Student: The target is an MbcA/ParS/Xre antitoxin family protein from Acinetobacter.

Target sequence: MQLQESELALVLDLSKAELSSIINQKELEPDTSAGKRAITLINIYQALFSLNSGDLSWMRQFINSPNKLLDQQIPRSLMQTEYGLSAVLRLLGRLQPH

Starting binder: SKEREKRIRELKESIRDEKLFLRIAYKYAKEMKNAGDYRRYNATMKYIVEVEELVKKEEKELKRLEQ

Folding the sequences together gives this model.
Amino acid sequence: MQLQESELALVLDLSKAELSSIINQKELEPDTSAGKRAITLINIYQALFSLNSGDLSWMRQFINSPNKLLDQQIPRSLMQTEYGLSAVLRLLGRLQPH
Amino acid sequence: SKEREKRIRELKESIRDEKLFLRIAYKYAKEMKNAGDYRRYNATMKYIVEVEELVKKEEKELKRLEQ
Repeated sequence: MQLQESELALVLDLSKAELSSIINQKELEPDTSAGKRAITLINIYQALFSLNSGDLSWMRQFINSPNKLLDQQIPRSLMQTEYGLSAVLRLLGRLQPH
Repeated sequence: SKEREKRIRELKESIRDEKLFLRIAYKYAKEMKNAGDYRRYNATMKYIVEVEELVKKEEKELKRLEQ
């Protein structure tokens, strides 16, 4: 998934300075708020990857397109809130074959 | 060209973000293994393998475009 740095900061609930520190070398612990959001993004990536055999172009289109099952909301925009990030993951979980 | 420069920027940003999430994924996988949560450990290792392969492909393409 390709996010602008400002968008990634919003998804992780970090300031731009905090994100820059993490990109450069500061560790992000999984049990922090930003860490939990990052793990949710990892899980979203895996779910998307599984849905269409790792087609990256399809994965980008999915996150950038209004989705009927999300009330025509765009997953990329929803992912910038804690509730929306979880909602996107839950949708993708329902779409997985059993 | 303009398309070449756009692709170079996209690759650099993608690789940067992927490497960040690989660092997080390795740490999370270690914690899940230590906790005995092998389901989450295995899923996270699958993510790591897939993304490391992607970074290798992107780094090759980036090197080619910058020559």

All structures and binding effects here are computed, not observed.

Following Y47W in the binder, how does binding compare with the start?

Tutor: It's predicted to be worse. Tyr47, on the binder's second helix, rests against target Ile42, Tyr45 and Gln46. With tryptophan there is no reliable pose, perhaps because the larger ring doesn't fit. The start remains the running best.

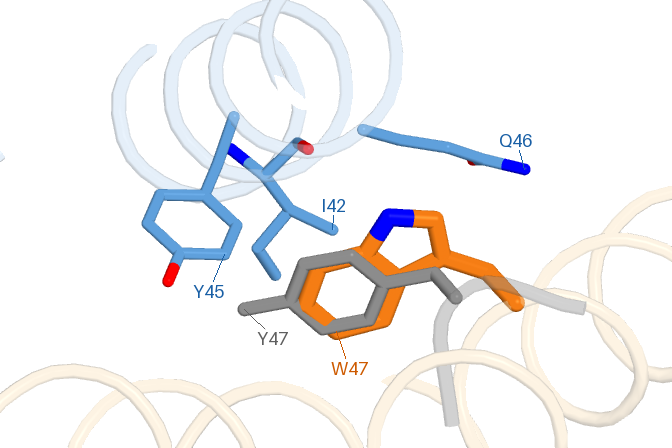
Y47W, with the old side chain gray, the new one orange, and target Ile42, Tyr45 and Gln46 blue. Only one of the repeated predictions is pictured each time, with dashes for its possible hydrogen bonds; only those that persist from model to model count as bonds in the text.

Student: Is binding impaired by D17I?

Tutor: Not at all; predicted binding is greatly enhanced. Asp17, on the binder's first helix, only grazes target Leu3 and Leu8. Isoleucine packs against target Glu5 and Leu8, and binder Glu13 gains a hydrogen bond to the Glu5 backbone. A hydrophobic side chain probably suits this leucine and its acidic neighbor better than a carboxylate does. D17I is kept.

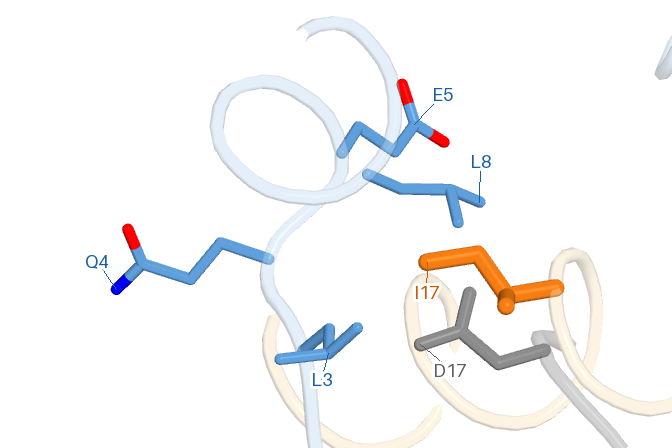
D17I beside target Leu3, Gln4, Glu5 and Leu8.

Student: Does R23W strengthen or weaken the complex?

Tutor: Neither, as modelled. Both residues at binder position 23 touch target Lys26 and hydrogen-bond to its backbone. Tryptophan also reaches target Glu27 and Leu28, but binder Ile24 loses target Ala38, so the changes may cancel. Arginine stays.

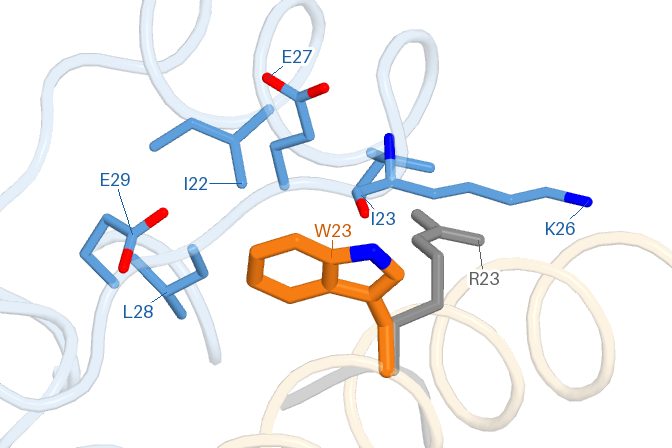
R23W near target Lys26, Glu27 and Leu28.

Student: Following E50P and L54Y, how does the binder compare with the running best?

Tutor: It's predicted to bind far worse. On the binder's second helix, Glu50 hydrogen-bonds to target Gln46 and lies against Phe49, while binder Leu54 just brushes target Leu56. The variant can't be placed with confidence. Proline may disrupt the helix, though this trial doesn't separate the edits. Both are dropped.

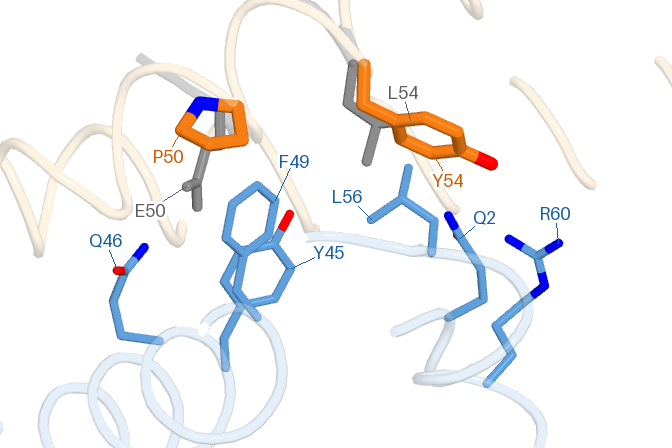
E50P and L54Y laid onto the earlier pose, with target Gln46, Phe49 and Leu56.

Student: Is binding impaired by F21V?

Tutor: Yes, severely, in the prediction. Binder Phe21 reaches from the first helix into a hydrophobic patch of target Leu8, Ala38, Leu41 and Ile42. Valine yields no dependable pose; it may be too short, and its branching near the backbone is less favorable in a helix. The edit is discarded.

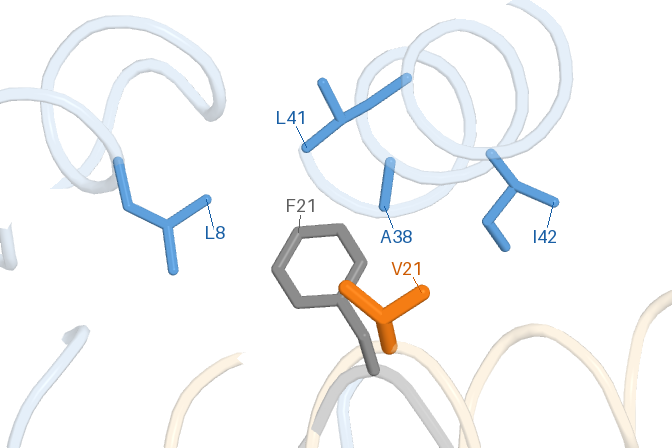
F21V among target Leu8, Ala38, Leu41 and Ile42.

Student: Does Y47I strengthen or weaken the complex?

Tutor: It greatly weakens the modelled complex, leaving the pose uncertain. Isoleucine is hydrophobic, but presumably can't cover target Ile42, Tyr45 and Gln46 as the flat tyrosine ring does. Binder Tyr47 stays.

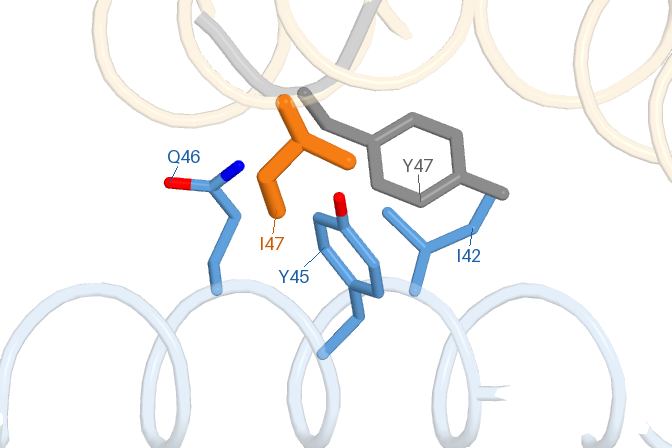
Y47I laid onto the earlier pose, with target Ile42, Tyr45 and Gln46.

Student: How does the binder compare with the running best after K46Y?

Tutor: It's expected to bind comparably. Lys46, on the binder's second helix, leans on target Phe49, whereas tyrosine only skims target Gln46. Binder Arg16 also loses its salt bridge to target Glu5. The contacts don't explain why these losses cost so little. The edit isn't kept.

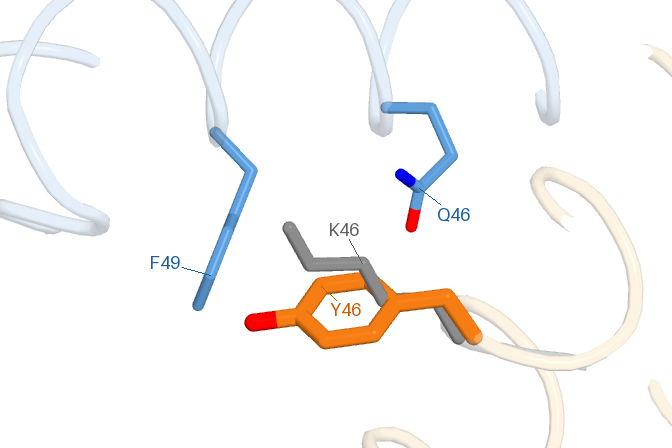
K46Y beside target Gln46 and Phe49.

Student: Is binding impaired by E31I with Y47H?

Tutor: Yes, predicted binding falls sharply. Beforehand, binder Glu31 touches target Pro30 and binder Tyr47 covers its usual patch; afterward, no trustworthy pose emerges. The earlier tyrosine replacements cast suspicion on the smaller, more polar histidine, but E31I may contribute. Neither is retained.

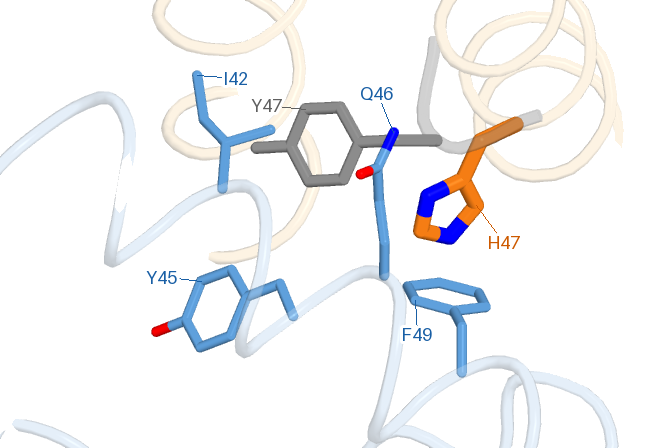
Y47H with target Ile42, Tyr45, Gln46 and Phe49.

Student: Do F21L and Y28L together strengthen or weaken the complex?

Tutor: They do neither in the prediction, although the pose shifts. Binder Leu21 keeps target Leu8 and Leu41, trading Ala38 and Ile42 for Tyr45. Farther along the first helix, binder position 28 keeps target Pro30 and trades Ile39 for the target's Leu28 and Ala38. Binder Glu10 gains a salt bridge to target Arg60, while binder Glu13 lets go of target Glu5. The running best is unchanged.

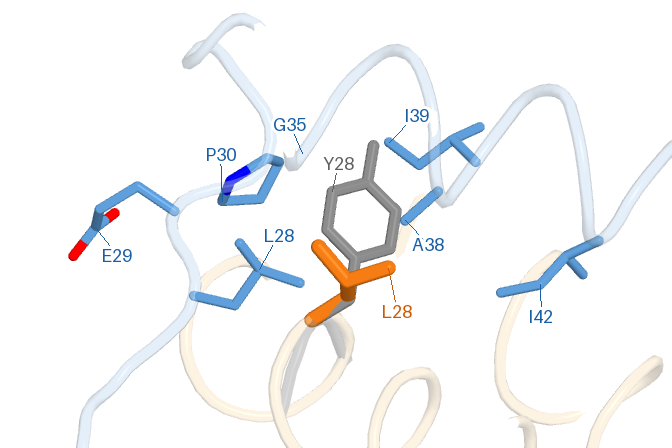
Y28L, with the old binder laid onto the new pose, near target Leu28, Pro30, Ala38 and Ile39.

Student: Following F21L alone, how does the binder compare?

Tutor: It's predicted to bind far better. Of the patch phenylalanine touches, leucine keeps only target Leu41, so its own contacts don't explain the gain. However, binder Ile17 now reaches target Gln4, and binder Arg23 hydrogen-bonds to the backbone of target Ile22. Leucine may let the helix settle while offering reach that valine lacks. F21L is kept, and the comparison suggests Y28L cancels its benefit in the paired trial.

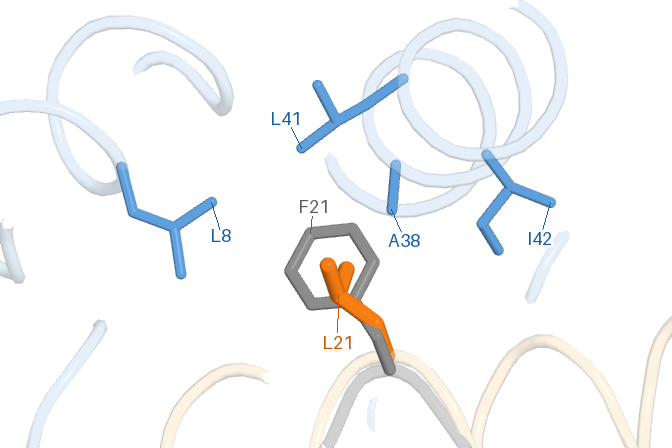
F21L among target Leu8, Ala38, Leu41 and Ile42.

Student: Is binding impaired by L54K?

Tutor: No, it's preserved, as computed. Binder Leu54 hardly meets target Tyr45 and Leu56, and lysine hardly meets target Gln2. Such a peripheral position can probably leave a charge in water. Leucine stays.

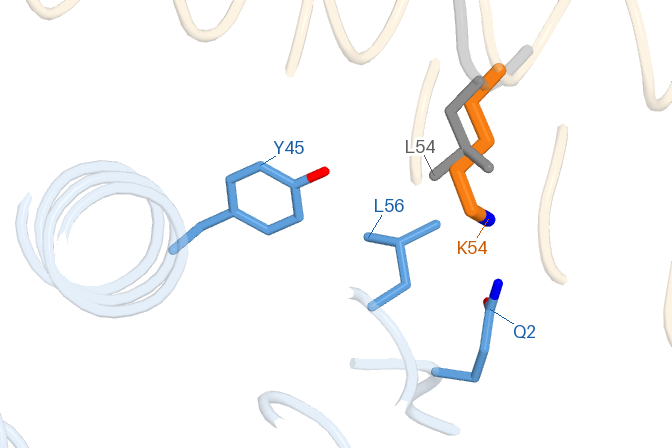
L54K with target Gln2, Tyr45 and Leu56.

Student: Do Y47F and L54F strengthen or weaken the complex?

Tutor: They're predicted to weaken it greatly. Binder Phe47 still meets target Ile42 and Tyr45, but the packing and backbone hydrogen bond with target Gln46 disappear. Binder Phe54 makes fuller contact with target Leu56 than leucine does. Losing the tyrosine hydroxyl could matter, as could the added bulk at 54. Both edits are dropped.

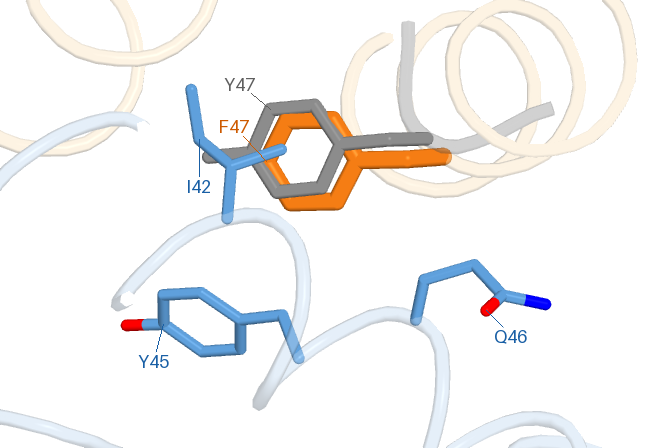
Y47F beside target Ile42, Tyr45 and Gln46.

Student: After E13H, how does the binder compare with the running best?

Tutor: Its computed binding is far worse. Glu13, on the binder's first helix, nestles against target Gln4 and Glu5 and hydrogen-bonds to the Glu5 backbone, despite their like charges. Histidine removes that repulsion but scarcely reaches Glu5, so the lost bond and packing seem to matter more. Glutamate stays.

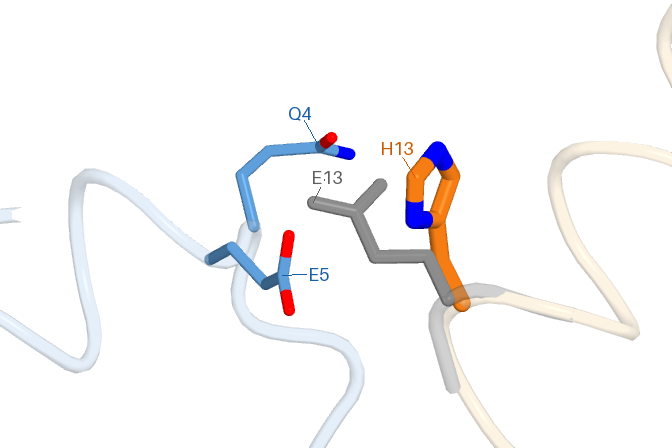
E13H next to target Gln4 and Glu5.

Student: Is binding impaired by I24V with E50W?

Tutor: No, it's predicted to be enhanced. On the binder's first helix, Val24 keeps isoleucine's contacts with target Leu28 and Ala38 and adds Ile42. Where binder Glu50 touches only target Phe49, tryptophan spreads across target Met1, Tyr45, Phe49, Leu56 and Met59. A broad ring plausibly suits that hydrophobic surface, but neither edit is tested alone. Both join the running best.

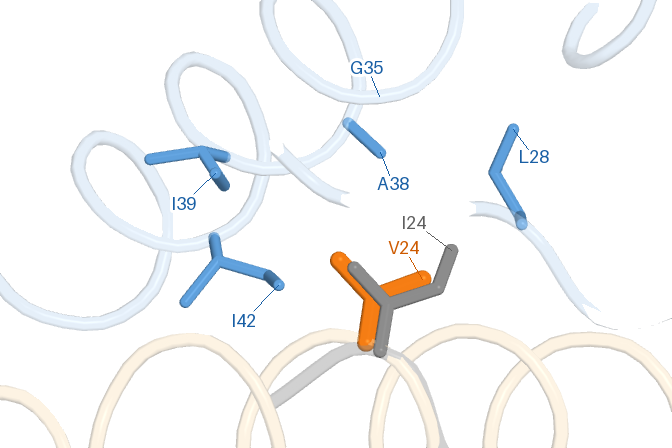
I24V with target Leu28, Ala38 and Ile42.

Student: Does M32K strengthen or weaken the complex?

Tutor: Neither, by the prediction. Binder position 32 makes no lasting contact with the target as methionine or lysine, which probably explains the indifference. Methionine stays.

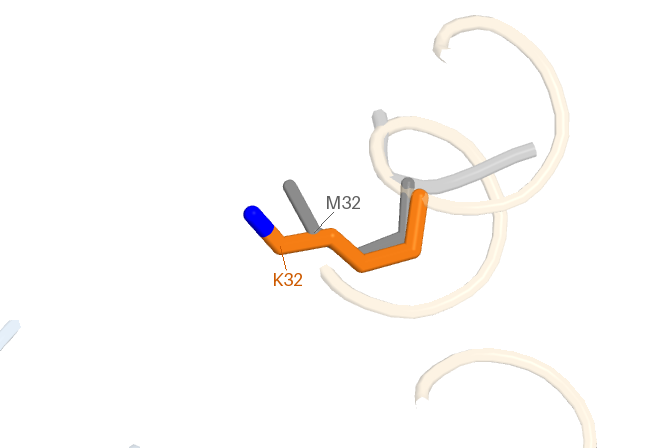
M32K, with no target residue close enough to draw.

Student: Following E18V and L54W, how does the binder compare?

Tutor: It's expected to bind far worse. Glu18, on the binder's first helix, touches target Met1 and hydrogen-bonds to its backbone; valine keeps only the packing. Binder Trp54, like leucine, merely grazes target Met1 and Leu56. Binder Arg23 also loses its hydrogen bonds to the backbone of target Ile22 and Ile23. The lost bonds may explain the drop, though neither edit can be singled out. Both are discarded.

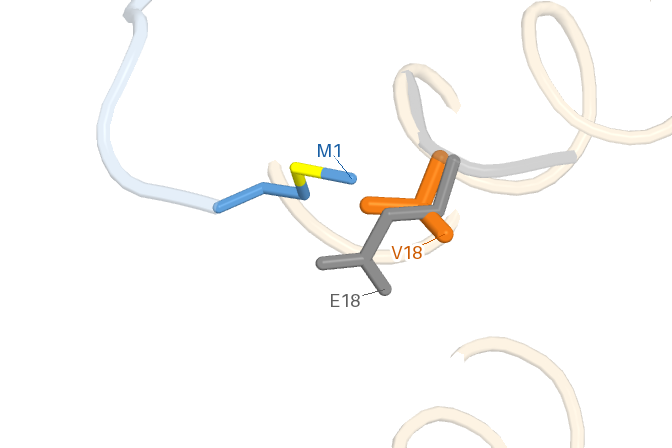
E18V beside target Met1.

Student: Is binding impaired by E13Q?

Tutor: No, predicted binding is preserved. Unlike histidine, glutamine keeps the packing against target Gln4 and Glu5 and the bond to the Glu5 backbone. It also removes the repulsion and hydrogen-bonds to Gln4. Meanwhile, binder Ile17 loses target Gln4 and binder Leu20 loses target Ile23, perhaps offsetting those gains. The edit isn't kept.

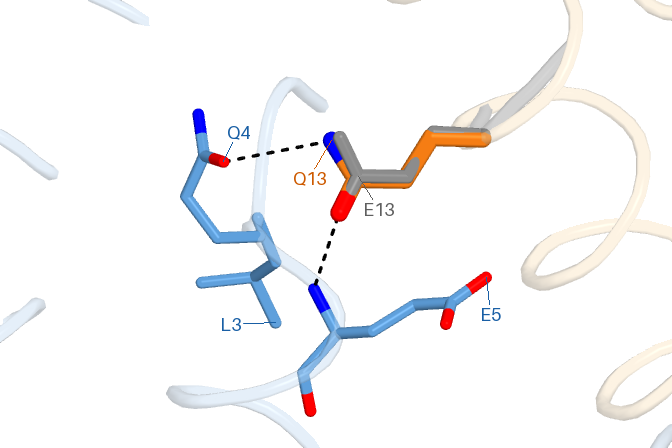
E13Q with target Leu3, Gln4 and Glu5.

Student: Which design is best overall?

Tutor: The one carrying D17I, F21L, I24V and E50W. It's predicted to bind far better than the start, with a confidently modelled interface.

Its sequence: SKEREKRIRELKESIRIEKLLLRVAYKYAKEMKNAGDYRRYNATMKYIVWVEELVKKEEKELKRLEQ

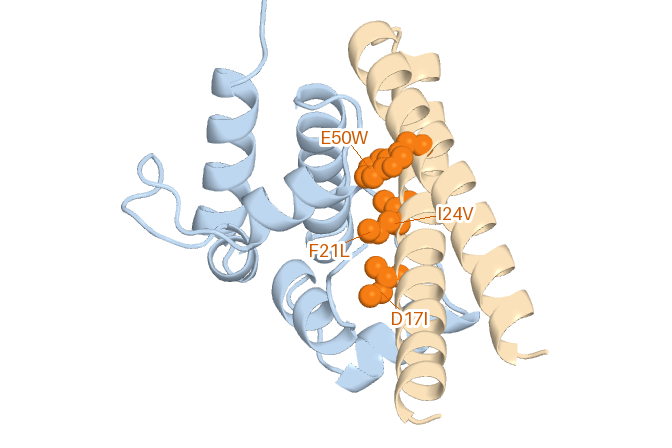
The final complex, with the target pale blue, the binder pale orange and side chains differing from the start as orange spheres.

Student: What does this target want from a binder?

Tutor: Along the binder's first helix, the predictions favor aliphatic side chains: Ile17 against target Leu8, Leu20 against target Ile22 and Ile23, Leu21 against target Leu41 and Ile42, and valine or isoleucine at 24 against target Leu28 and Ala38. Binder Tyr28, on target Ile39, also seems worth keeping.

Polar residues border that strip. Glutamate or glutamine at binder position 13, along with Glu18 and Arg23, hydrogen-bonds to the target's backbone, while binder Arg16 and Lys27 pair with target glutamates.

On the second helix, the predictions favor binder Tyr47 against target Ile42, Tyr45 and Gln46, since every variant replacing it fares worse. They also favor binder Trp50 over the surface around target Phe49, at least alongside binder Val24. Binder positions 32 and 54 tolerate lysine, and 46 tolerates tyrosine.

They argue against valine at binder position 21 and histidine at 13. Proline at 50, valine at 18 and aromatics at 54 are suspect too, though each appears only in paired edits.